A nanobody against alkaline shock protein 23

The starting design is a 113-residue nanobody (VHH) that rests against two helices and the neighbouring loops of alkaline shock protein 23 from Bacillales. No binding measurements are used here, and every structure and outcome is a prediction.

Target sequence, possibly a single domain: MVEAIKNNEVEVHKNSLTFDDQVIKKITGIAANDVDGILALEGGFISGLTDKFKSKGDITKGINVEVGEKQVAIDLVATVEYGKSIPAIFEAVVAKIEGAIAQMTGLQVVEVNLNVSDVKTKREFESEIASKAEPVESGRVS

Starting nanobody: QVQLQESGGGLVQAGGSLRLSCAASGNTYILLFMGWYRQAPGKEREFVAAIKSNGSTFYADSVKGRFTISRDNAKNTVYLQMNSLKPEDTAVYYCASIDAGYWGQGTQVTVSS

Computed backbone of the complex, before any changes:
């Protein structure tokens, strides 16, 4: 008779720590927004105002993650400031994200992909902030 | 839940200065992208200034060189230093968390000629 029960017993009795994708996305978003030269992550302030989204965790838009038992892969979409070194921004983003994820979760970041979807001057970005778009919660008529 | 509390408004003569404060409270609030907007009677709310957590600042053309936005992350507080005030600056000034979509209740600034 085969002793098939051993595999089941080993898996049932282990302590485990897991992280929801939203937790990893939030840590990532805070870290990336701290980097000089990142104006906005896609789905952040600019996207939320123009699209009037009602989704949870608007700060996590433009961030996709794959969260494993030990490892994380992260994809980002961002608008960057004209005149800044984009490769230097990328290196800073990777360093900030890897540091924050390792310190807070113990997971290893094995891949960070940054897609630069737009480049704007500071003046262009100021004009967008000054547009009539309302914050997500606020409207002219409630 | 997040609450934004403005203070420092009041009546001031043209050419004078005021400093507005916006204190954020709540367990989960993060001051990533904060700003000041203003609304004069009969006009739409307009952008004044904004500051990101990394210290980057943004201003409306009408206030550049006169107003300075700053922040104290330890106190979760954002400041607006308003110098060389003009009667046209008279408005209710609102603090906002631009990324999270929260607004304060506003503080009145009145600049007499």
């Amino acid at each position: 008779m085969v002793e098939a029960i051993k595999n089941n017993e080993v898996e049932v009795h282990k302590n485990s720590l897991t992280f929801d994708d939203q937790v990893i996305k939030k840590i990532t978003g805070i870290a990336a927004n701290d980097v000089d030269g990142i104006l906005a992550l896609e789905g952040g302030f600019i996207s939320g105002l123009t699209d009037k989204f009602k989704s949870k965790g608007d700060i996590t838009k433009g961030i996709n993650v794959e969260v494993g038992e030990k490892q994380v892969a992260i994809d980002l979409v961002a608008t960057v400031e004209y005149g800044k070194s984009i490769p230097a921004i990328f290196e800073a983003v990777v360093a900030k994200i890897e540091g924050a994820i390792a310190q807070m979760t113990g997971l290893q970041v094995v891949e960070v992909n940054l897609n630069v979807s737009d480049v704007k001057t500071k003046r262009e970005f100021e004009s967008e902030i000054a547009s009539k778009a309302e914050p997500v919660e606020s409207g002219r008529v409630s | 839940q997040v609450q934004l509390q403005e203070s420092g408004g009041g009546l001031v003569q043209a050419g004078g200065s005021l400093r507005l404060s916006c204190a954020a409270s709540g367990n989960t609030y993060i001051l990533l992208f904060m700003g000041w907007y203003r609304q004069a009677p009969g006009k739409e709310r307009e952008f004044v200034a904004a500051i990101k957590s990394n210290g980057s600042t943004f201003y409306a053309d009408s206030v550049k060189g006169r107003f300075t936005i700053s922040r104290d992350n330890a106190k979760n507080t954002v400041y607006l230093q308003m110098n060389s005030l003009k009667p046209e600056d008279t408005a209710v000034y609102y603090c906002a968390s631009i990324d999270a979509g929260y607004w304060g209740q506003g503080t009145q600034v009145t600049v007499s000629s």

Residues are numbered sequentially along each chain, without an antibody numbering scheme. The binder's F33, F47 and F58 gather around target I129, on the helix spanning K122 to K132. In CDR2, K52 hydrogen-bonds to the backbone of target I38 and L39, while N54 lies against target D34 on the other helix. CDR1 reaches target I30 and I59, and CDR3 meets target F45. Each step mutates the current lead, initially this design, and is compared with it.

The first step, S53N in CDR2, is predicted to be tolerated. Serine only grazes target N33 and D34, and asparagine does the same while also brushing target I30. Neither small polar side chain forms a firm contact, and the starting design remains the lead.

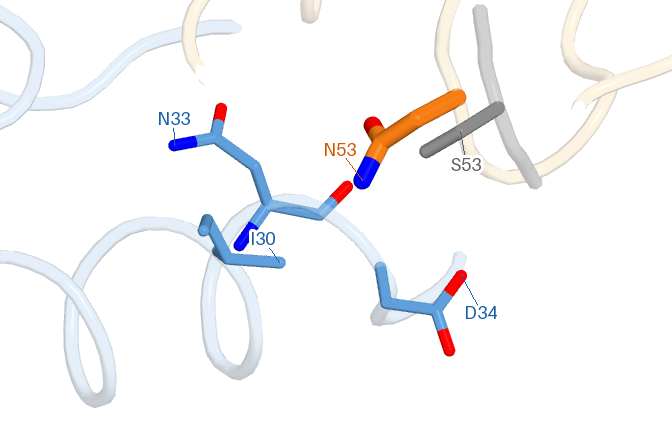
S53N beside target I30, N33 and D34, with the old side chain in gray, the new one in orange and target residues in blue. Here and below, any dashes link polar atoms that lie close in one sampled model; the description keeps to bonds found in a majority of the models.

With F58H, also in CDR2, the modelled interaction gets weaker. Phenylalanine lies across target L39, K122, F125, E126 and I129. Histidine adds a hydrogen bond to target E126 but lets go of L39 and I129, and binder Y59 and K64 lose their own links to E126. A smaller, more polar ring seems a poor cover for this largely hydrophobic patch, so F58 stays.

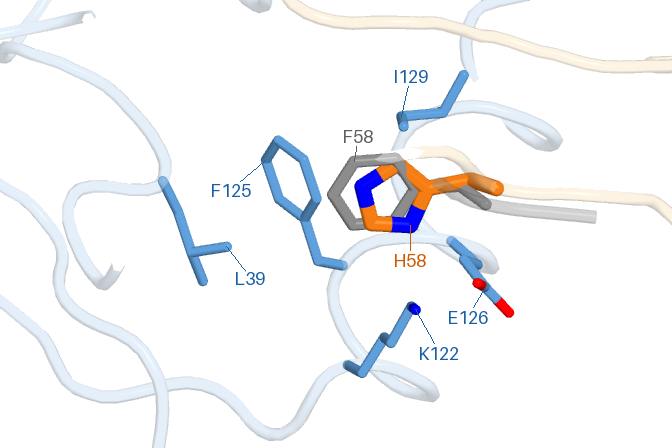
F58H with target L39, K122, F125, E126 and I129.

F33L in CDR1 is predicted to improve binding. Leucine touches the same target residues as phenylalanine, namely F45, F125 and I129, and the gains appear around it. Binder Y37 hydrogen-bonds to the backbone of target I129, binder R45 reaches target A133, and binder I98 meets I129. A smaller hydrophobic side chain may let these neighbours settle closer to the helix. This variant becomes the current lead.

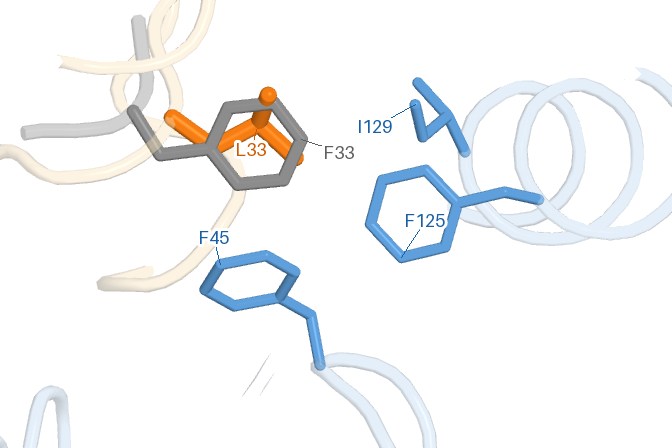
F33L with target F45, F125 and I129.

Y29F in CDR1 leaves the ranking about level. Removing the hydroxyl costs a hydrogen bond to target K26, but the ring still rests against target K26 and I30. That bond appears to be worth little, as does one lost between binder N54 and the target V35 backbone. The lead keeps Y29.

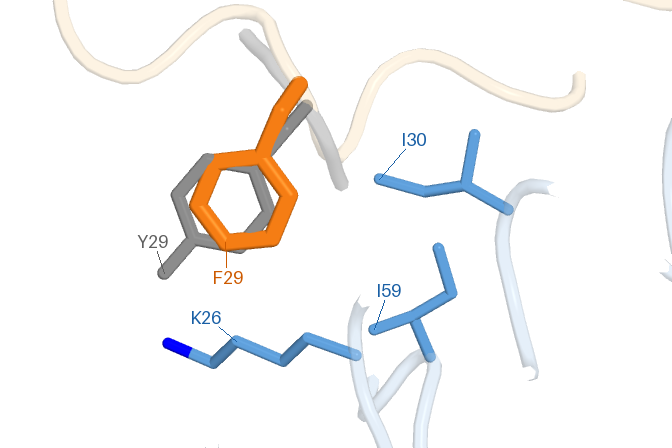
Y29F with target K26, I30 and I59.

I98N in CDR3 ranks lower and is dropped. Isoleucine sits against target I129 and K132, whereas asparagine only skims target F45 and I129. Binder L33 also loses its hold on target F125 and I129, and new hydrogen bonds from CDR2 do not compensate. The polar amide probably loosens the hydrophobic cluster around the helix.

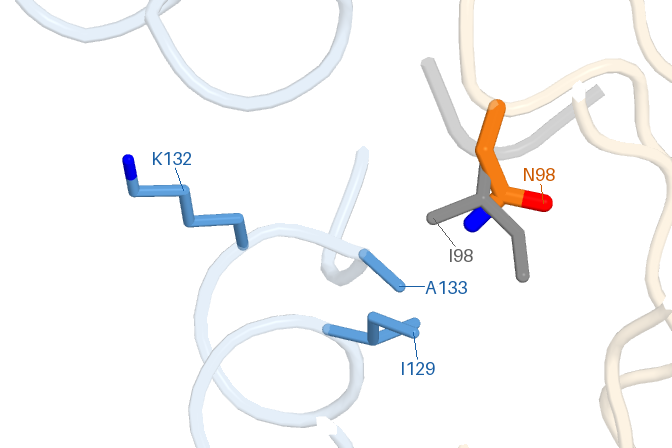
I98N with target I129, K132 and A133.

A100V, further along CDR3, makes no clear difference to predicted binding. Alanine has only glancing contact with target K56 and G57, and valine adds an equally light touch on target F45. The extra carbons seem to find no pocket to fill, and the mutation is not kept.

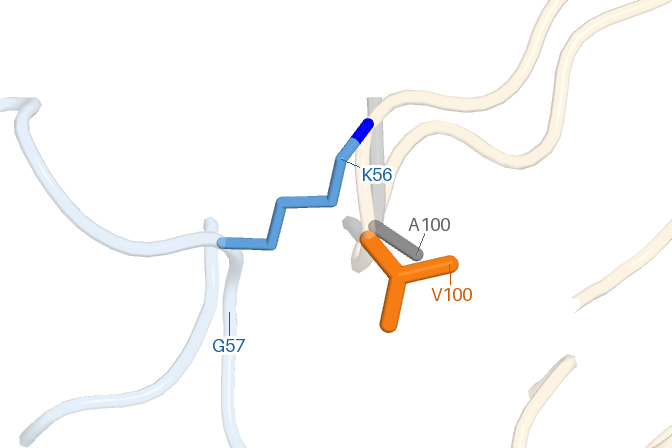
A100V with target K56 and G57.

Y29E in CDR1 is predicted to be tolerated. Glutamate replaces tyrosine's hydrogen bond to target K26 with a salt bridge, but gives up the contact with target I30, and a few packing contacts elsewhere lapse. The charge pairing may roughly offset those losses. The current lead is unchanged.

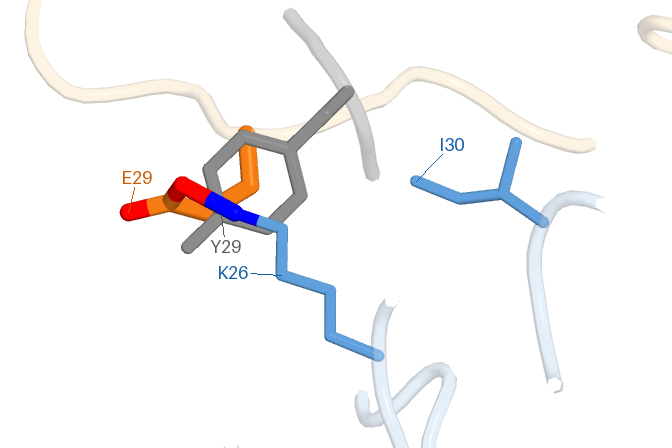
Y29E with target K26 and I30.

F58Q in CDR2 is predicted to be severely damaging. In the lead, the phenylalanine ring covers target K122, F125, E126 and I129. With glutamine, the nanobody cannot be placed reliably on the target, so no new contacts can be described. Taken with the histidine result, this suggests that the site depends on a broad nonpolar ring, and F58 is retained.

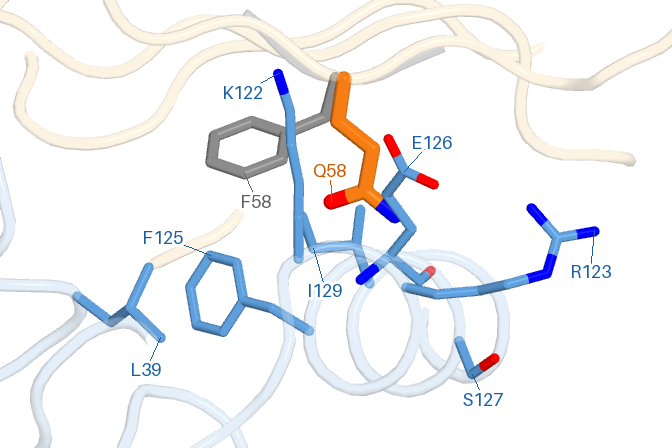
F58Q, laid onto the earlier design's pose, with target L39, K122, R123, F125, E126, S127 and I129.

L33E in CDR1 ranks far lower and is discarded. Glutamate still touches target F45 and hydrogen-bonds to target N33, but it abandons leucine's contacts with target F125 and I129. The nanobody moves on the target, and binder Y37 loses its bond to the I129 backbone. A carboxylate is costly to bury among hydrophobic side chains, which likely drives the rearrangement.

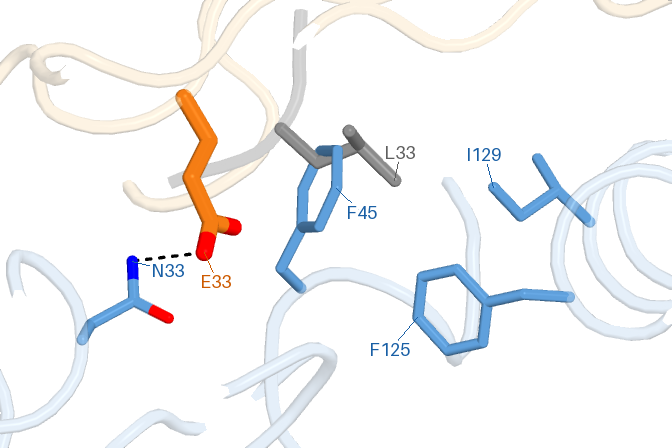
L33E with target N33, F45, F125 and I129.

After I30T in the binder's CDR1, the modelled interaction is about as strong as before. Isoleucine merely brushes target G57 in the current lead, and threonine has no consistent partner. There is little here to lose, and the lead stays as it is.

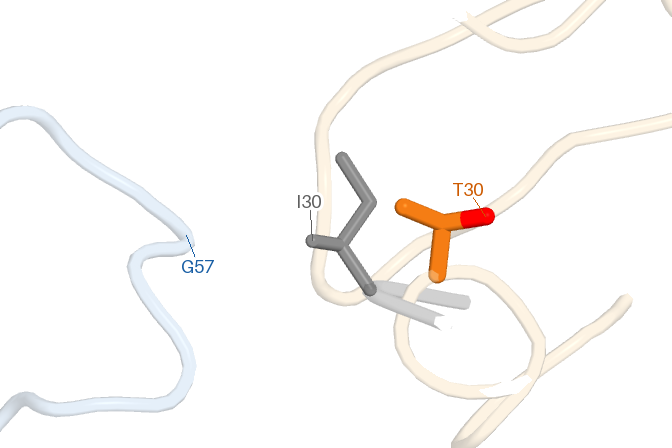
Binder mutation I30T with target G57.

D99F in CDR3 is predicted to be advantageous. Aspartate touches target F45, while phenylalanine spreads over target A40, G44 and F45. Replacing a charge with a flat hydrophobic ring plausibly suits this nonpolar stretch of strand and loop, enough to outweigh the lost contacts of binder N54 with target V35 and binder I98 with target K132. The current lead now carries F33L/D99F.

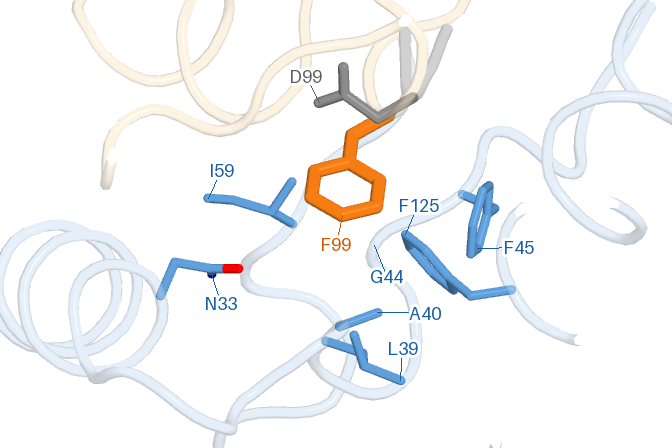
D99F with target N33, L39, A40, G44, F45, I59 and F125.

At the same position, F99L is predicted to impair binding. Leucine loses the ring's contacts with target A40, G44 and F45, and instead its backbone hydrogen-bonds to that of target G57. Binder S53 gains a bond to target D34, but the trade is unfavourable. Hydrophobic character alone is apparently not enough, and the ring's size or flatness seems to matter. F99 stays.

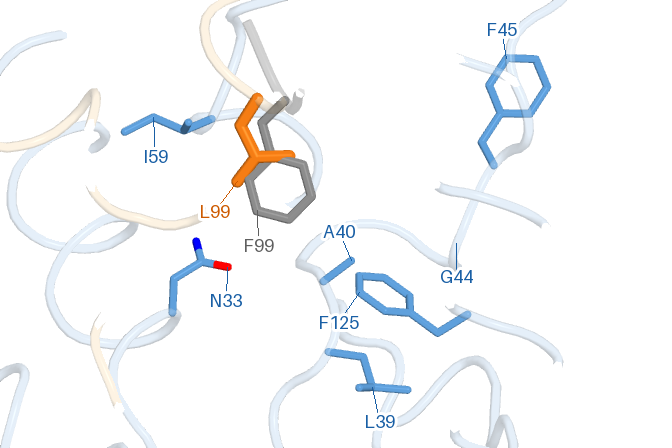
F99L with target N33, L39, A40, G44, F45, I59 and F125.

S53T in CDR2 ranks alongside the lead and is not adopted. Serine lightly touches target N33 and D34, and threonine only D34. Binder K52 and N54 gain hydrogen bonds to the backbone of target N33 and D34 respectively, yet these bring no evident benefit.

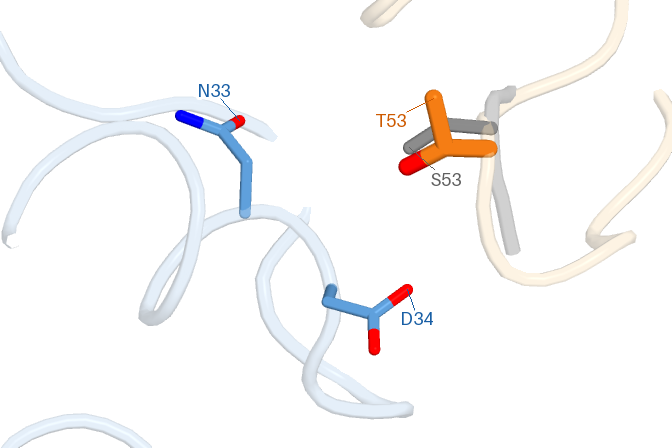
S53T with target N33 and D34.

I98V in CDR3 is predicted to be tolerated. Isoleucine contacts target F45 and I129 in the current lead, and the shorter valine keeps only F45. Since asparagine ranked lower here, staying hydrophobic seems more important than the exact reach of the side chain. The lead retains I98.

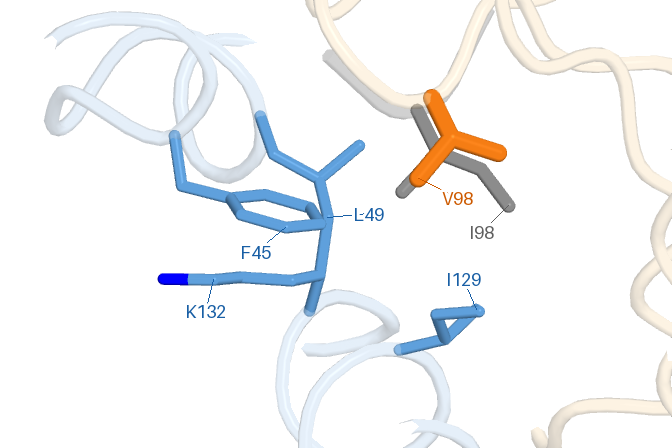
I98V with target F45, L49, I129 and K132.

Y102F, at the end of CDR3, is neutral in the prediction. Tyrosine has no persistent target partner in this lead, and phenylalanine just grazes target L49 and T50 in a loop. The hydroxyl appears dispensable, but removing it gains nothing, so Y102 remains.

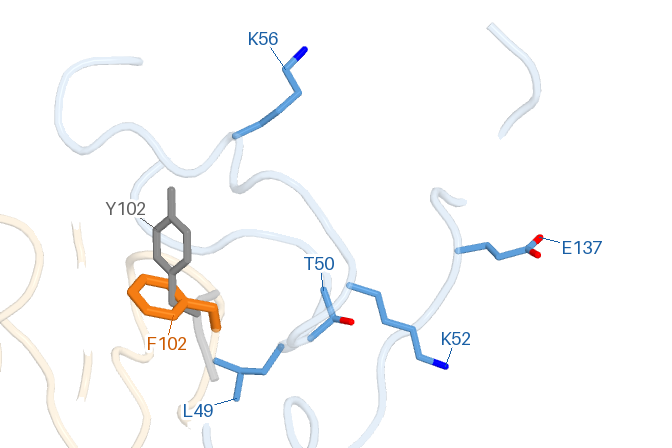
Y102F with target L49, T50, K52, K56 and E137.

With S53R in CDR2, the modelled interaction gets stronger. Where serine only skims target N33 and D34, the long, positively charged arginine forms a salt bridge with D34. Binder Y29 also meets target G29, and binder K52 and N54 bond to the backbone of target N33 and D34. Those backbone bonds appeared with threonine too, without benefit, so the salt bridge is the likelier source of the gain. S53R joins the current lead.

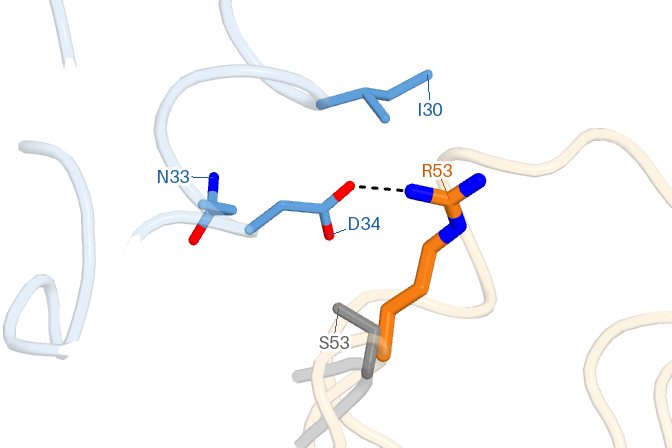
S53R with target I30, N33 and D34.

A50L in CDR2 ranks lower and is set aside. Alanine sits just within reach of target I129, and leucine presses against it, but the nanobody is displaced. Binder I98 and F99 find new contacts at target L49 and G57, while binder T28 loses target I30 and binder Y29 loses target G29 and T60. The larger side chain probably acts as a wedge.

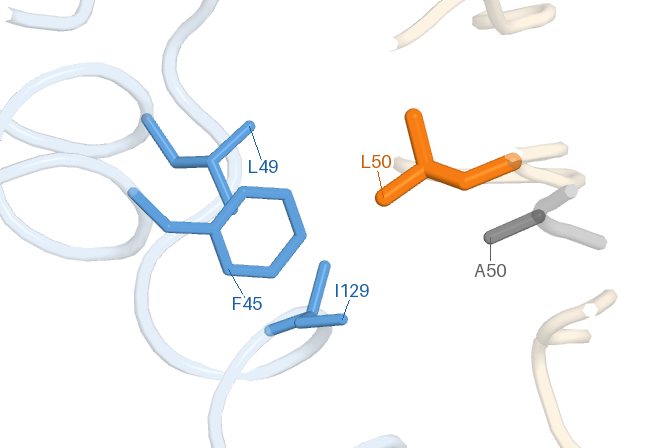
A50L with target F45, L49 and I129.

A50E is predicted to impair binding severely and is not kept. Glutamate likewise turns alanine's light touch on target I129 into close contact and changes how the nanobody sits. The same CDR1 contacts disappear, and binder A96 and I98 end up against target F53. Both replacements suggest a shortage of room, and placing a charge beside a hydrophobic residue may explain the heavier penalty here.

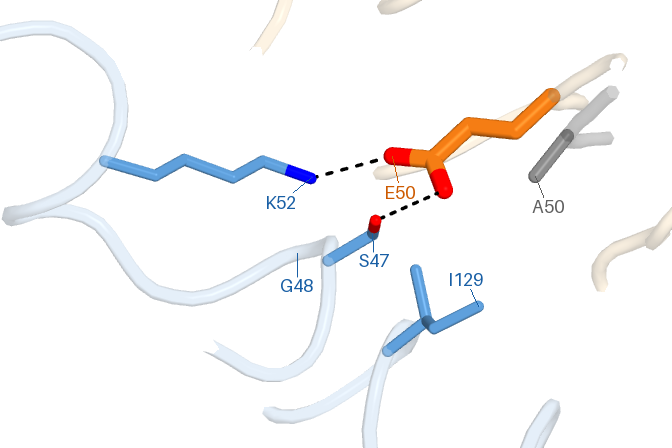
A50E with target S47, G48, K52 and I129.

The best design overall is F33L/S53R/D99F, which ranks far higher than the starting nanobody and has a confidently predicted interface.

Final sequence: QVQLQESGGGLVQAGGSLRLSCAASGNTYILLLMGWYRQAPGKEREFVAAIKRNGSTFYADSVKGRFTISRDNAKNTVYLQMNSLKPEDTAVYYCASIFAGYWGQGTQVTVSS

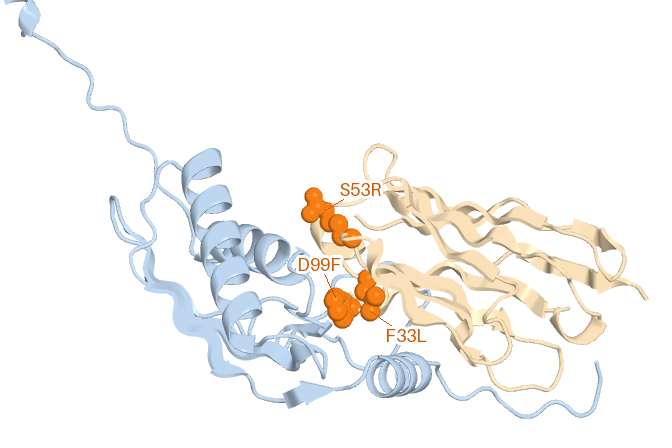
The whole final complex, with the target in pale blue, the binder in pale orange and the side chains that differ from the start as orange spheres.

The predictions favor a binder that covers the hydrophobic surface around target F125 and I129 with side chains of well-matched size. That means phenylalanine at binder position 58, leucine in preference to phenylalanine at 33, a hydrophobic residue such as isoleucine or valine at 98, and a small alanine at 50. Phenylalanine is also preferred at 99, where it covers target A40, G44, F45 and F125 in the final model.

Beside this core, the predictions favor arginine at binder position 53, paired with target D34. Binder K52, T57 and Y59 supply hydrogen bonds, and binder D61 and K64 pair with target R123 and E126, although none of these positions is tested by mutation. Binder positions 29, 30, 100 and 102 accept the changes tried without gaining from them. The changes to avoid are polar or charged side chains at binder positions 33, 58 and 98, extra bulk or charge at 50, and loss of the ring at 99. A new hydrogen bond does not make up for lost hydrophobic contact in these models.